# Reshaping a nanobody against a bacterial TfoX N-terminal domain-containing protein

The target, a TfoX N-terminal domain-containing protein: MKRRKGCTEQKMFGGVCFMINGNMCVGPWKGSLIVRLAKEDHEKTQSLPHAKPMDITGRVMKGWARIEPAGISDDDDLKTWIDRAAKHARSLPAK

The starting nanobody: QVQLVEYGGGSVQAGGYLRLSCVASGSIDGILYMGWYRQAPGKERELVASIDAEGGTEYADSVKGRFTISRDNAKNTVYLQMNSLKPEDTAVYYCAALMLGKGWSFYWGQGTQVTVSS

Backbone model:
Amino acid sequence: MKRRKGCTEQKMFGGVCFMINGNMCVGPWKGSLIVRLAKEDHEKTQSLPHAKPMDITGRVMKGWARIEPAGISDDDDLKTWIDRAAKHARSLPAK
Amino acid sequence: QVQLVEYGGGSVQAGGYLRLSCVASGSIDGILYMGWYRQAPGKERELVASIDAEGGTEYADSVKGRFTISRDNAKNTVYLQMNSLKPEDTAVYYCAALMLGKGWSFYWGQGTQVTVSS
């Protein structure tokens, strides 16, 4: 996911853009991946394999998900999660 | 990347009030979330109140109706208004921010002591 529209290179992680048009998109957390998705899809996202609530703050952050290492160990699975997050971030107003 | 500084701690009698502030500086454009946490003697650190980038707030049950978190974006400051204080609110209060840089990271302030005397 290198050089996506609205990305900056200093926000990239191994070719992954963390920010799109100034909106937070995706980033690693201690072997897991934290992704931003639509709030209305929060419960659907939790039904996907290896997707857990993003609750590292002590509060469940609606729309956000924490993807366990098993869910991103395959490069194709990792890319799928990143692409979902990027699609959502592009749907948001630019900052 | 972000620096957090807490102000407003101190000693007050039960039934009193205090207002804490947390001033954020540095690279603040990646902050998803800011929260107030506290750690009382002999207890684990607990989330007290939080505010996200969209302004959504949440509170611990023990402080609902007494504490209010708010944000002043022009000053990059988050406040915790603490009313009807009780001795069990005695703790060190920490401001924390979750932000995205090369990955997700928590940043913590130094903490400010709140002491409520009966």

Residues are numbered sequentially along each chain, not by an antibody scheme. The site on the target combines a largely nonpolar strand surface (M24, G27, P28, W29, I34, W64), a loop running from I56 to M61 that carries R59, and the basic residues R36 and K39. The starting nanobody lays W104 of CDR3 across the strands, while in CDR2 its D52 and E58 pair with target R59, and its E54 with target R36 and K39.

Each step alters the best design so far, called the parent. Every structure and effect on binding here is a computed prediction, presumably a sensible guess but never a measurement.

## 1. D29V + I31G + S50A + L100I

What happens when D29V + I31G + S50A + L100I alters all three CDRs at once? The variant is predicted to bind far worse and is dropped. In the parent, S50 hydrogen-bonds to target R59 and L100 rests on target F18, while D29 and I31 make little contact. Alanine cannot keep that hydrogen bond, but no reliable complex emerges, and the blame cannot be divided.

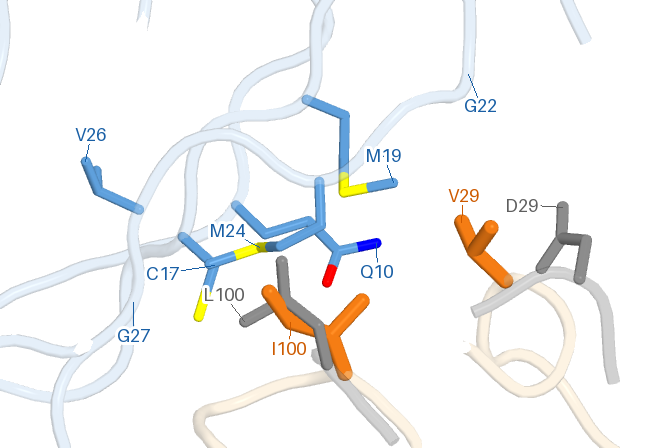
L100I and D29V, with old side chains gray, new ones orange, and target residues including C17, M19 and M24 blue. These views use one predicted model apiece and draw its polar contacts as dashes; the text counts only contacts that most of the models share.

## 2. F106I

Does CDR3 need the ring that F106I removes? Predicted binding is about the same, and the parent stays. F106 lies against target I56 and T57, whereas isoleucine reaches only I56. Among other small adjustments, the binder's framework Y37 settles against T57, which may compensate.

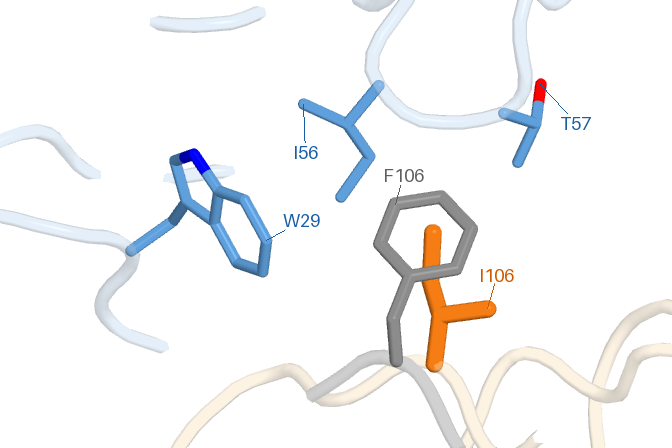
F106I beside target W29, I56 and T57.

## 3. I51Q

What does I51Q do in CDR2? It is predicted to make binding far worse, so I51 is retained. The isoleucine only grazes target R59, and contacts do not explain why the variant cannot be placed reliably. This position usually points into a nanobody's core, so a polar replacement may unsettle the loop.

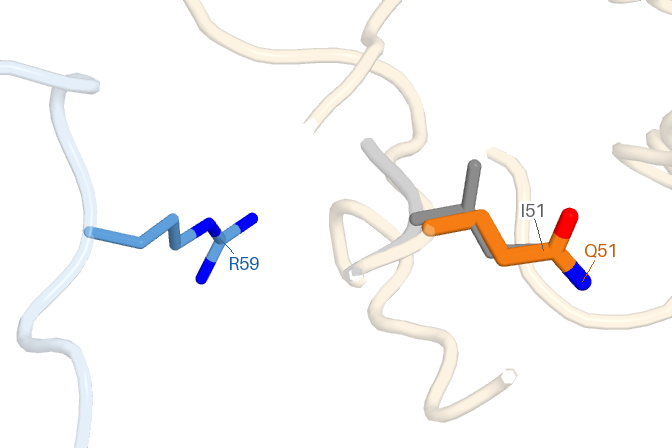
I51Q with target R59.

## 4. E58Q

How does E58Q, which trades an acid for its amide, fare? The design is predicted to bind far worse and is discarded. The parent's E58 lies along target R59 and forms a salt bridge with it; the variant has no dependable arrangement. Glutamine keeps the shape but loses the charge, and presumably offers the arginine too little in exchange.

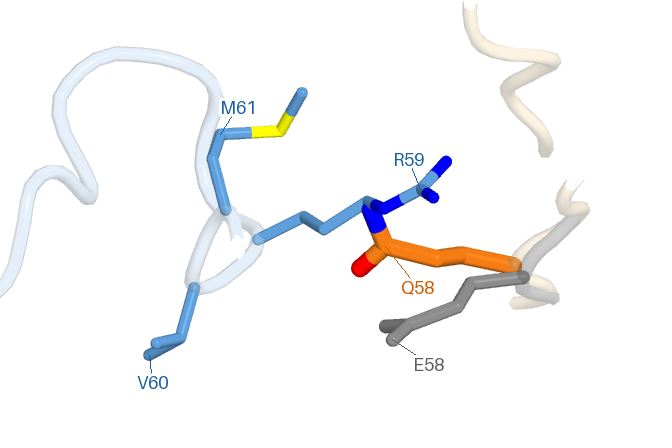
E58Q laid onto the parent's pose, near target R59, V60 and M61.

## 5. L100Y + K102W

What if L100Y + K102W puts large aromatics into CDR3? Predicted binding is far worse, and neither is kept. The parent's L100 contacts target F18, and its K102 brushes target F18 and P28. The rings may crowd this area, though without a credible complex neither can be singled out.

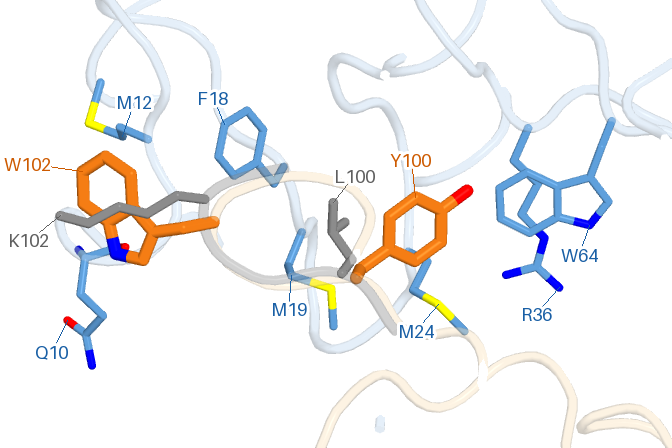
L100Y and K102W laid onto the parent's pose, with target residues including F18, M19 and M24.

## 6. Y33H

What comes of the smaller ring that Y33H places in CDR1? This variant is predicted to bind better and becomes the parent. Tyrosine touches target T57 and M61, while histidine keeps only T57. Binder L47 now leans on target R59, and binder D52 stops doing so. A smaller residue may let the target loop sit more comfortably, but the contacts give no clear reason.

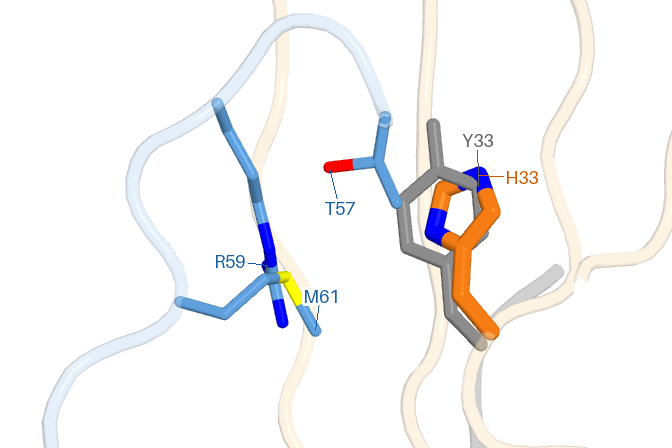
Y33H beside target T57, R59 and M61.

## 7. W104I

How does the new parent respond to W104I in CDR3? It is predicted to bind far worse, and the substitution is set aside. Tryptophan spans target M24, G27, W29, I34 and W64, hydrogen-bonds to the G27 backbone, and pairs its own backbone with target P28. Isoleucine keeps only M24, W29 and I34. The nanobody shifts, and its L32 and L100 lose contacts too, suggesting that the tryptophan anchors this parent.

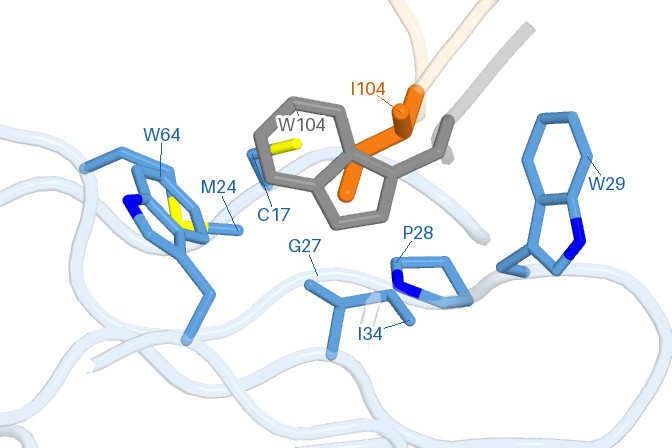
W104I among target M24, G27, P28, W29, I34 and W64.

## 8. S50R + L98P + G103F + F106L

Where does S50R + L98P + G103F + F106L lead? To far worse predicted binding, leaving the parent in place. Originally, binder S50 hydrogen-bonds to target R59, L98 and F106 meet target I56, and G103 skims target P28. The variant finds no trustworthy placement. Arginine might repel R59 and proline might distort CDR3, but neither idea is tested alone.

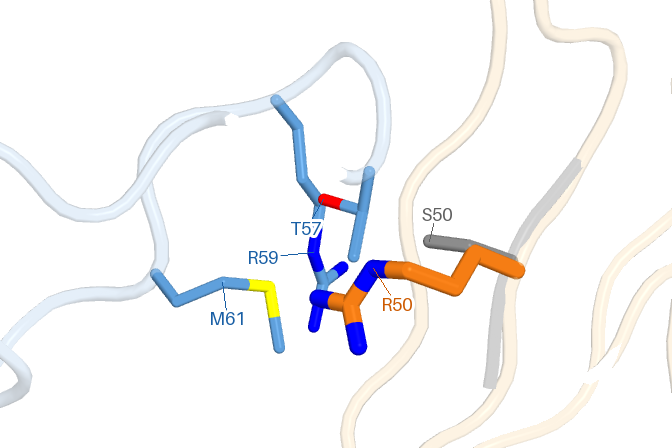
S50R laid onto the parent's pose, with target T57, R59 and M61.

## 9. H33E + W104I

And what of H33E + W104I together? The pair is predicted to bind better, and both substitutions are carried forward. Where histidine touched target T57, glutamate forms a salt bridge with target R59, which binder D52 gives up. Binder I104 covers target G27, W29 and I34 and keeps the backbone bond to P28, though it loses M24, W64 and the bond to G27. As the nanobody shifts, its L98 gains target M54 and M61, and its E54 reaches target K95.

Only position 33 separates this design from that of step 7, so glutamate makes the difference when I104 is present. Its pairing with R59 plausibly supports an orientation that suits the smaller side chain.

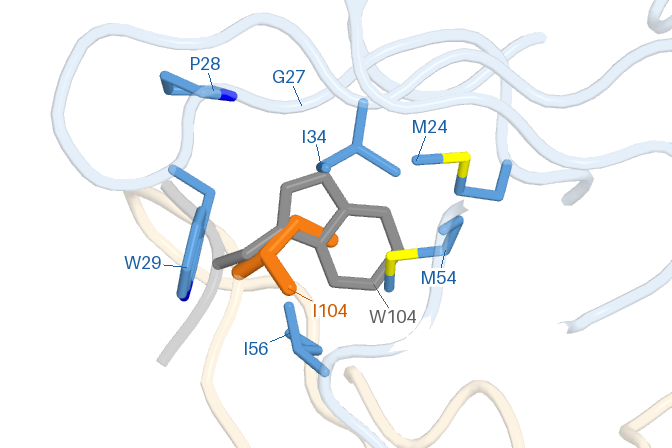
W104I with target residues including G27, P28, W29 and I34.

## 10. L32Y + G103Y

What do the tyrosines of L32Y + G103Y contribute? The variant is predicted to bind worse and is not adopted. In CDR1, position 32 trades target M24 and W64 for M61. In CDR3, Y103 reaches target G15 and V16, where glycine merely skimmed P28. The nanobody moves and its L98 loses target M54 and W64, so the new contacts may not repay those surrendered.

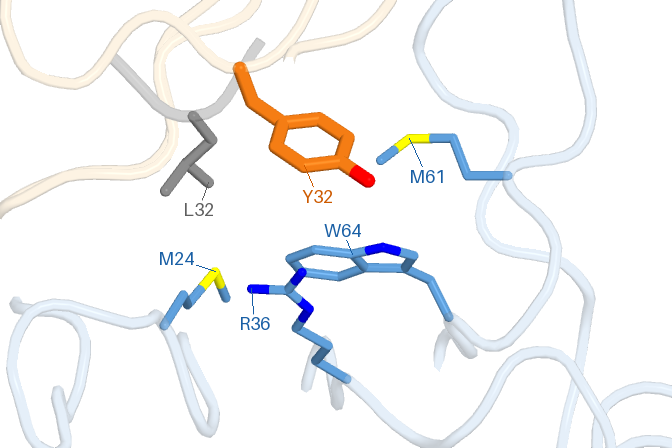
L32Y among target M24, R36, M61 and W64.

## 11. L32A + E33L + E54K + L100F

How does L32A + E33L + E54K + L100F compare with the parent? Binding is predicted to be far worse, so the parent stands. Its L32 and L100 supply nonpolar contacts, its E33 pairs with target R59, and its E54 with target R36 and K95. No convincing complex forms for the variant. Removing both acids and pointing lysine at a basic patch is a likely cause, though not an isolated one.

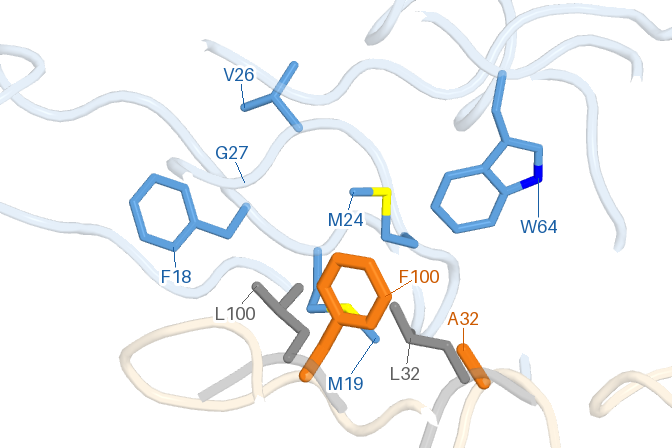
L100F and L32A laid onto the parent's pose, near target F18, M19, M24 and W64.

## 12. G56E

What follows when G56E adds an acid to CDR2? The design is predicted to bind far worse, and glycine stays. Glycine has no stable contact here, whereas glutamate forms a salt bridge with target K39, so the contacts do not explain the result. Perhaps the turn needs a backbone shape that glycine adopts more easily.

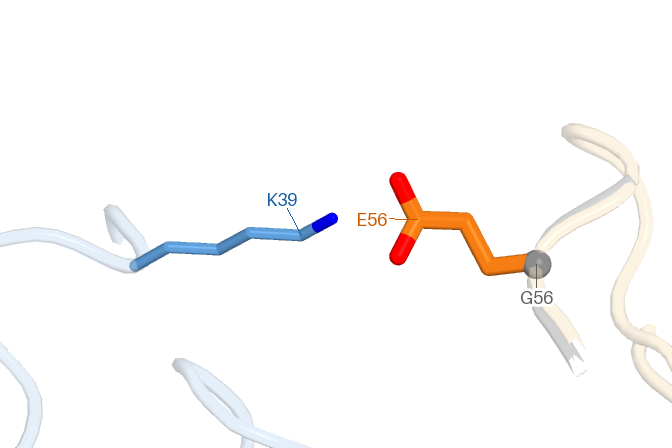
G56E and target K39, with the parent laid onto the new pose.

## 13. L32Y + A53S

Does L32Y + A53S change matters? It gives worse predicted binding and is left behind. Binder Y32 keeps target W64 but loses M24, while S53 hydrogen-bonds to target K95, which alanine scarcely reached. The nanobody shifts and CDR3 gains target C17, but its L98 leaves target M54 and W64, and its L100 leaves target F18. Those losses may outweigh an added hydrogen bond.

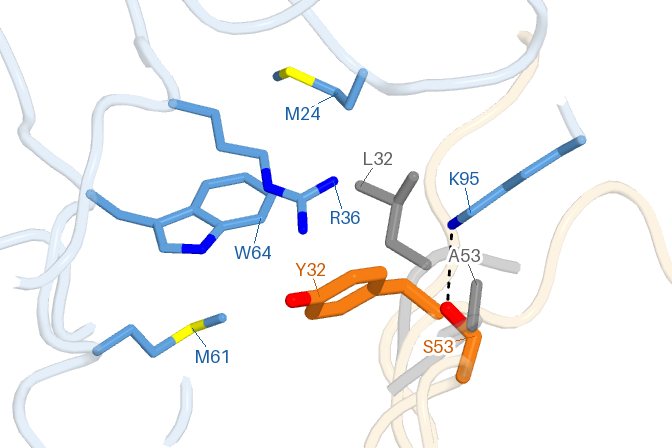
L32Y and A53S with target M24, R36, M61, W64 and K95.

## 14. L32Y + E58Y

Suppose the pair is L32Y + E58Y instead? Predicted binding is essentially unchanged, and so is the parent. Binder Y32 meets target M61 and W64 in place of M24 and W64, and Y58 lies against target R59 where glutamate made a salt bridge. Binder D52 regains its bridge to that arginine as S50 loses its hydrogen bond, so the exchanges seem to cancel.

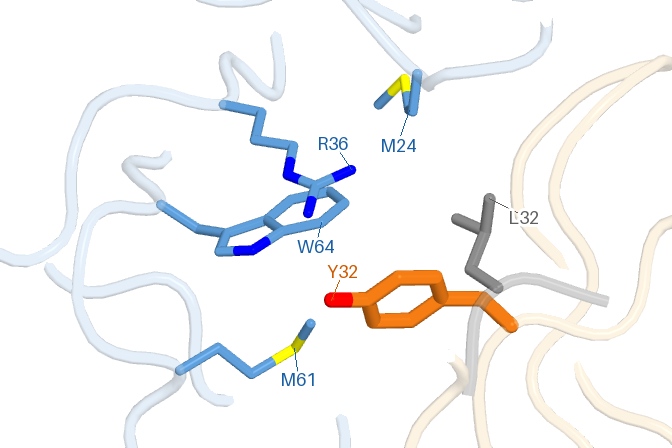
L32Y near target M24, R36, M61 and W64.

## 15. L32Y + E58D + L100N + K102H

What is the effect of L32Y + E58D + L100N + K102H? This variant is predicted to bind far worse and goes no further. Aspartate shortens the acid that reaches target R59, and asparagine puts a polar group where leucine meets target F18 and M19. Either could hurt, but the complex is too uncertain to separate them from the other substitutions.

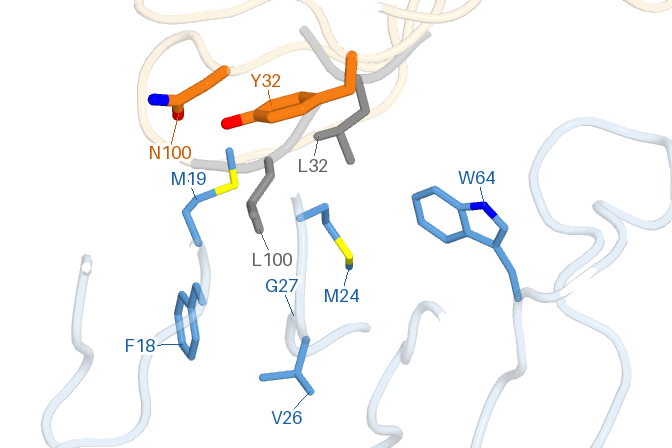
L32Y and L100N laid onto the parent's pose, near target F18, M19, M24 and W64.

## 16. E58Y

What does E58Y do alone? The design is predicted to bind about as well as the parent, which is retained. The salt bridge to target R59 again gives way to ring contact. Unlike the glutamine of step 4, tyrosine offers an aromatic face that suits arginine. This parent also has E33 paired with R59, which may make the charge at 58 dispensable.

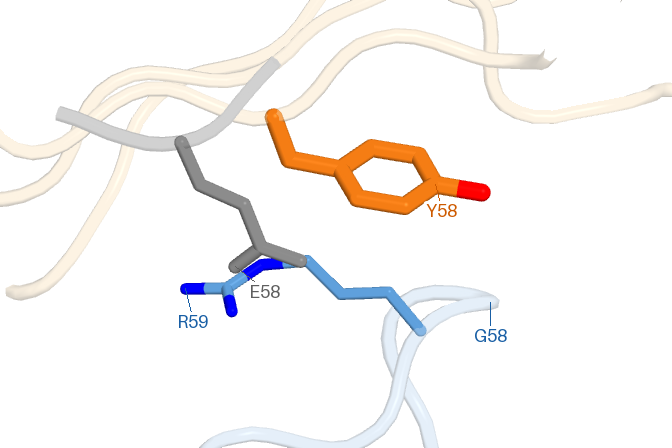
E58Y beside target G58 and R59.

## 17. L98F + L100Y + K102H + I104W

How does CDR3 take to L98F + L100Y + K102H + I104W? The prediction is far worse binding, and none is kept. The parent's L98 nestles among target M54, I56, T57, M61 and W64, its L100 meets target F18 and M19, and its I104 covers the strands. Enlarging them together may overfill the interface, although no reliable structure shows how.

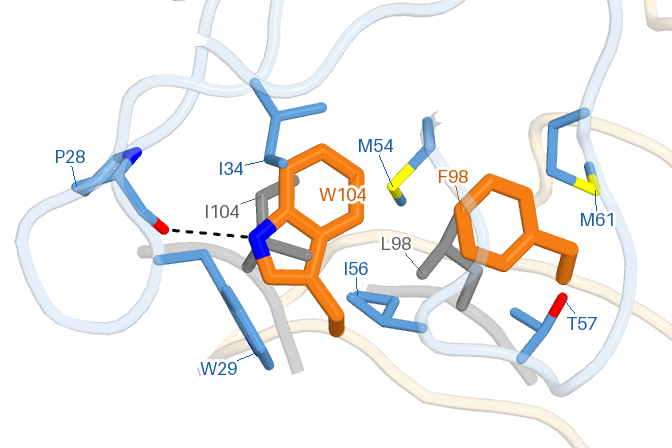
I104W and L98F with target residues including W29, I34, M54, I56 and M61.

## 18. L32Y + E58Y + L100F + G103Y

What happens with L32Y + E58Y + L100F + G103Y? The combination is predicted to bind better and becomes the parent. Binder position 100 moves from target F18 and M19 to M24 and W64, the former partners of binder L32. Meanwhile Y32 takes target M61 and W64, Y58 lies on target R59, and Y103 reaches target G15 and V16. In the shifted complex, binder D52 and E54 regain salt bridges to target R59 and K39, respectively.

The tyrosine pairs of steps 10 and 14 brought no gain, so the substitutions probably cooperate, with F100 perhaps filling the space that position 32 vacates. No variant isolates its contribution.

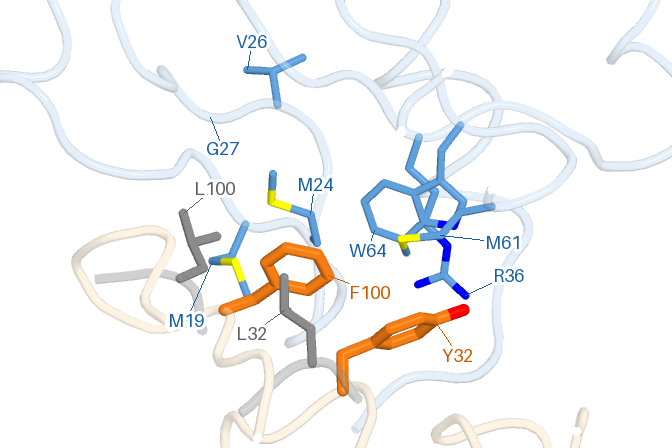
L100F and L32Y with target residues including M24, M61 and W64.

## 19. D29S + Y32M + E33L + Y103I

How does this parent respond to D29S + Y32M + E33L + Y103I? It is predicted to bind far worse, and the variant is dropped. Binder D29 has no lasting contact, but Y32 covers target M61 and W64, E33 pairs with target R59, and Y103 meets target G15 and V16. Losing the charge and both rings plausibly explains why no dependable complex appears.

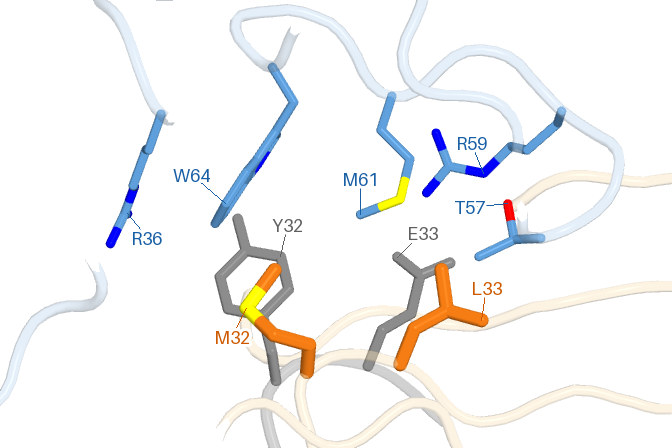
Y32M and E33L with target R36, T57, R59, M61 and W64.

## What this target asks of a binder

The best design comes from step 18 and is predicted to bind far better than the start, from which it differs by L32Y + Y33E + E58Y + L100F + G103Y + W104I.

Its sequence: QVQLVEYGGGSVQAGGYLRLSCVASGSIDGIYEMGWYRQAPGKERELVASIDAEGGTYYADSVKGRFTISRDNAKNTVYLQMNSLKPEDTAVYYCAALMFGKYISFYWGQGTQVTVSS

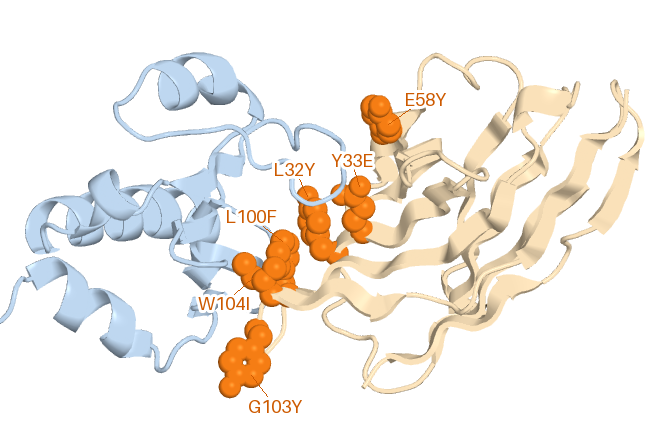
The whole final complex, with the target pale blue, the binder pale orange, and side chains that differ from the start as orange spheres.

The predictions favor acids facing the target's basic residues: binder E33 and D52 at target R59, and binder E54 at target R36 and K39. With E33 present, binder position 58 can be glutamate or tyrosine. The framework helps hold the same target loop, with Y37 hydrogen-bonding to the backbone of target T57 and L47 lying on target G58 and R59.

Elsewhere they favor fitted nonpolar and aromatic side chains. Binder Y32 and F100 together cover target M24, M61 and W64, and binder Y103 extends to target G15 and V16, beside a backbone hydrogen bond from binder K102 to target C17. Binder L98 and F106 meet the loop around target T57, while I104 covers the strands, a choice favored only in company with E33.

The predictions argue against glutamine at binder position 51 or 58 and glutamate at 56, each in the parent where it was tried. They also disfavor combinations that strip the acids at 33 and 54 or replace L98 or K102, although no single substitution can be blamed there. Above all, they favor judging each side chain together with its neighbors, since the same substitution can appear in both a worse design and a better one.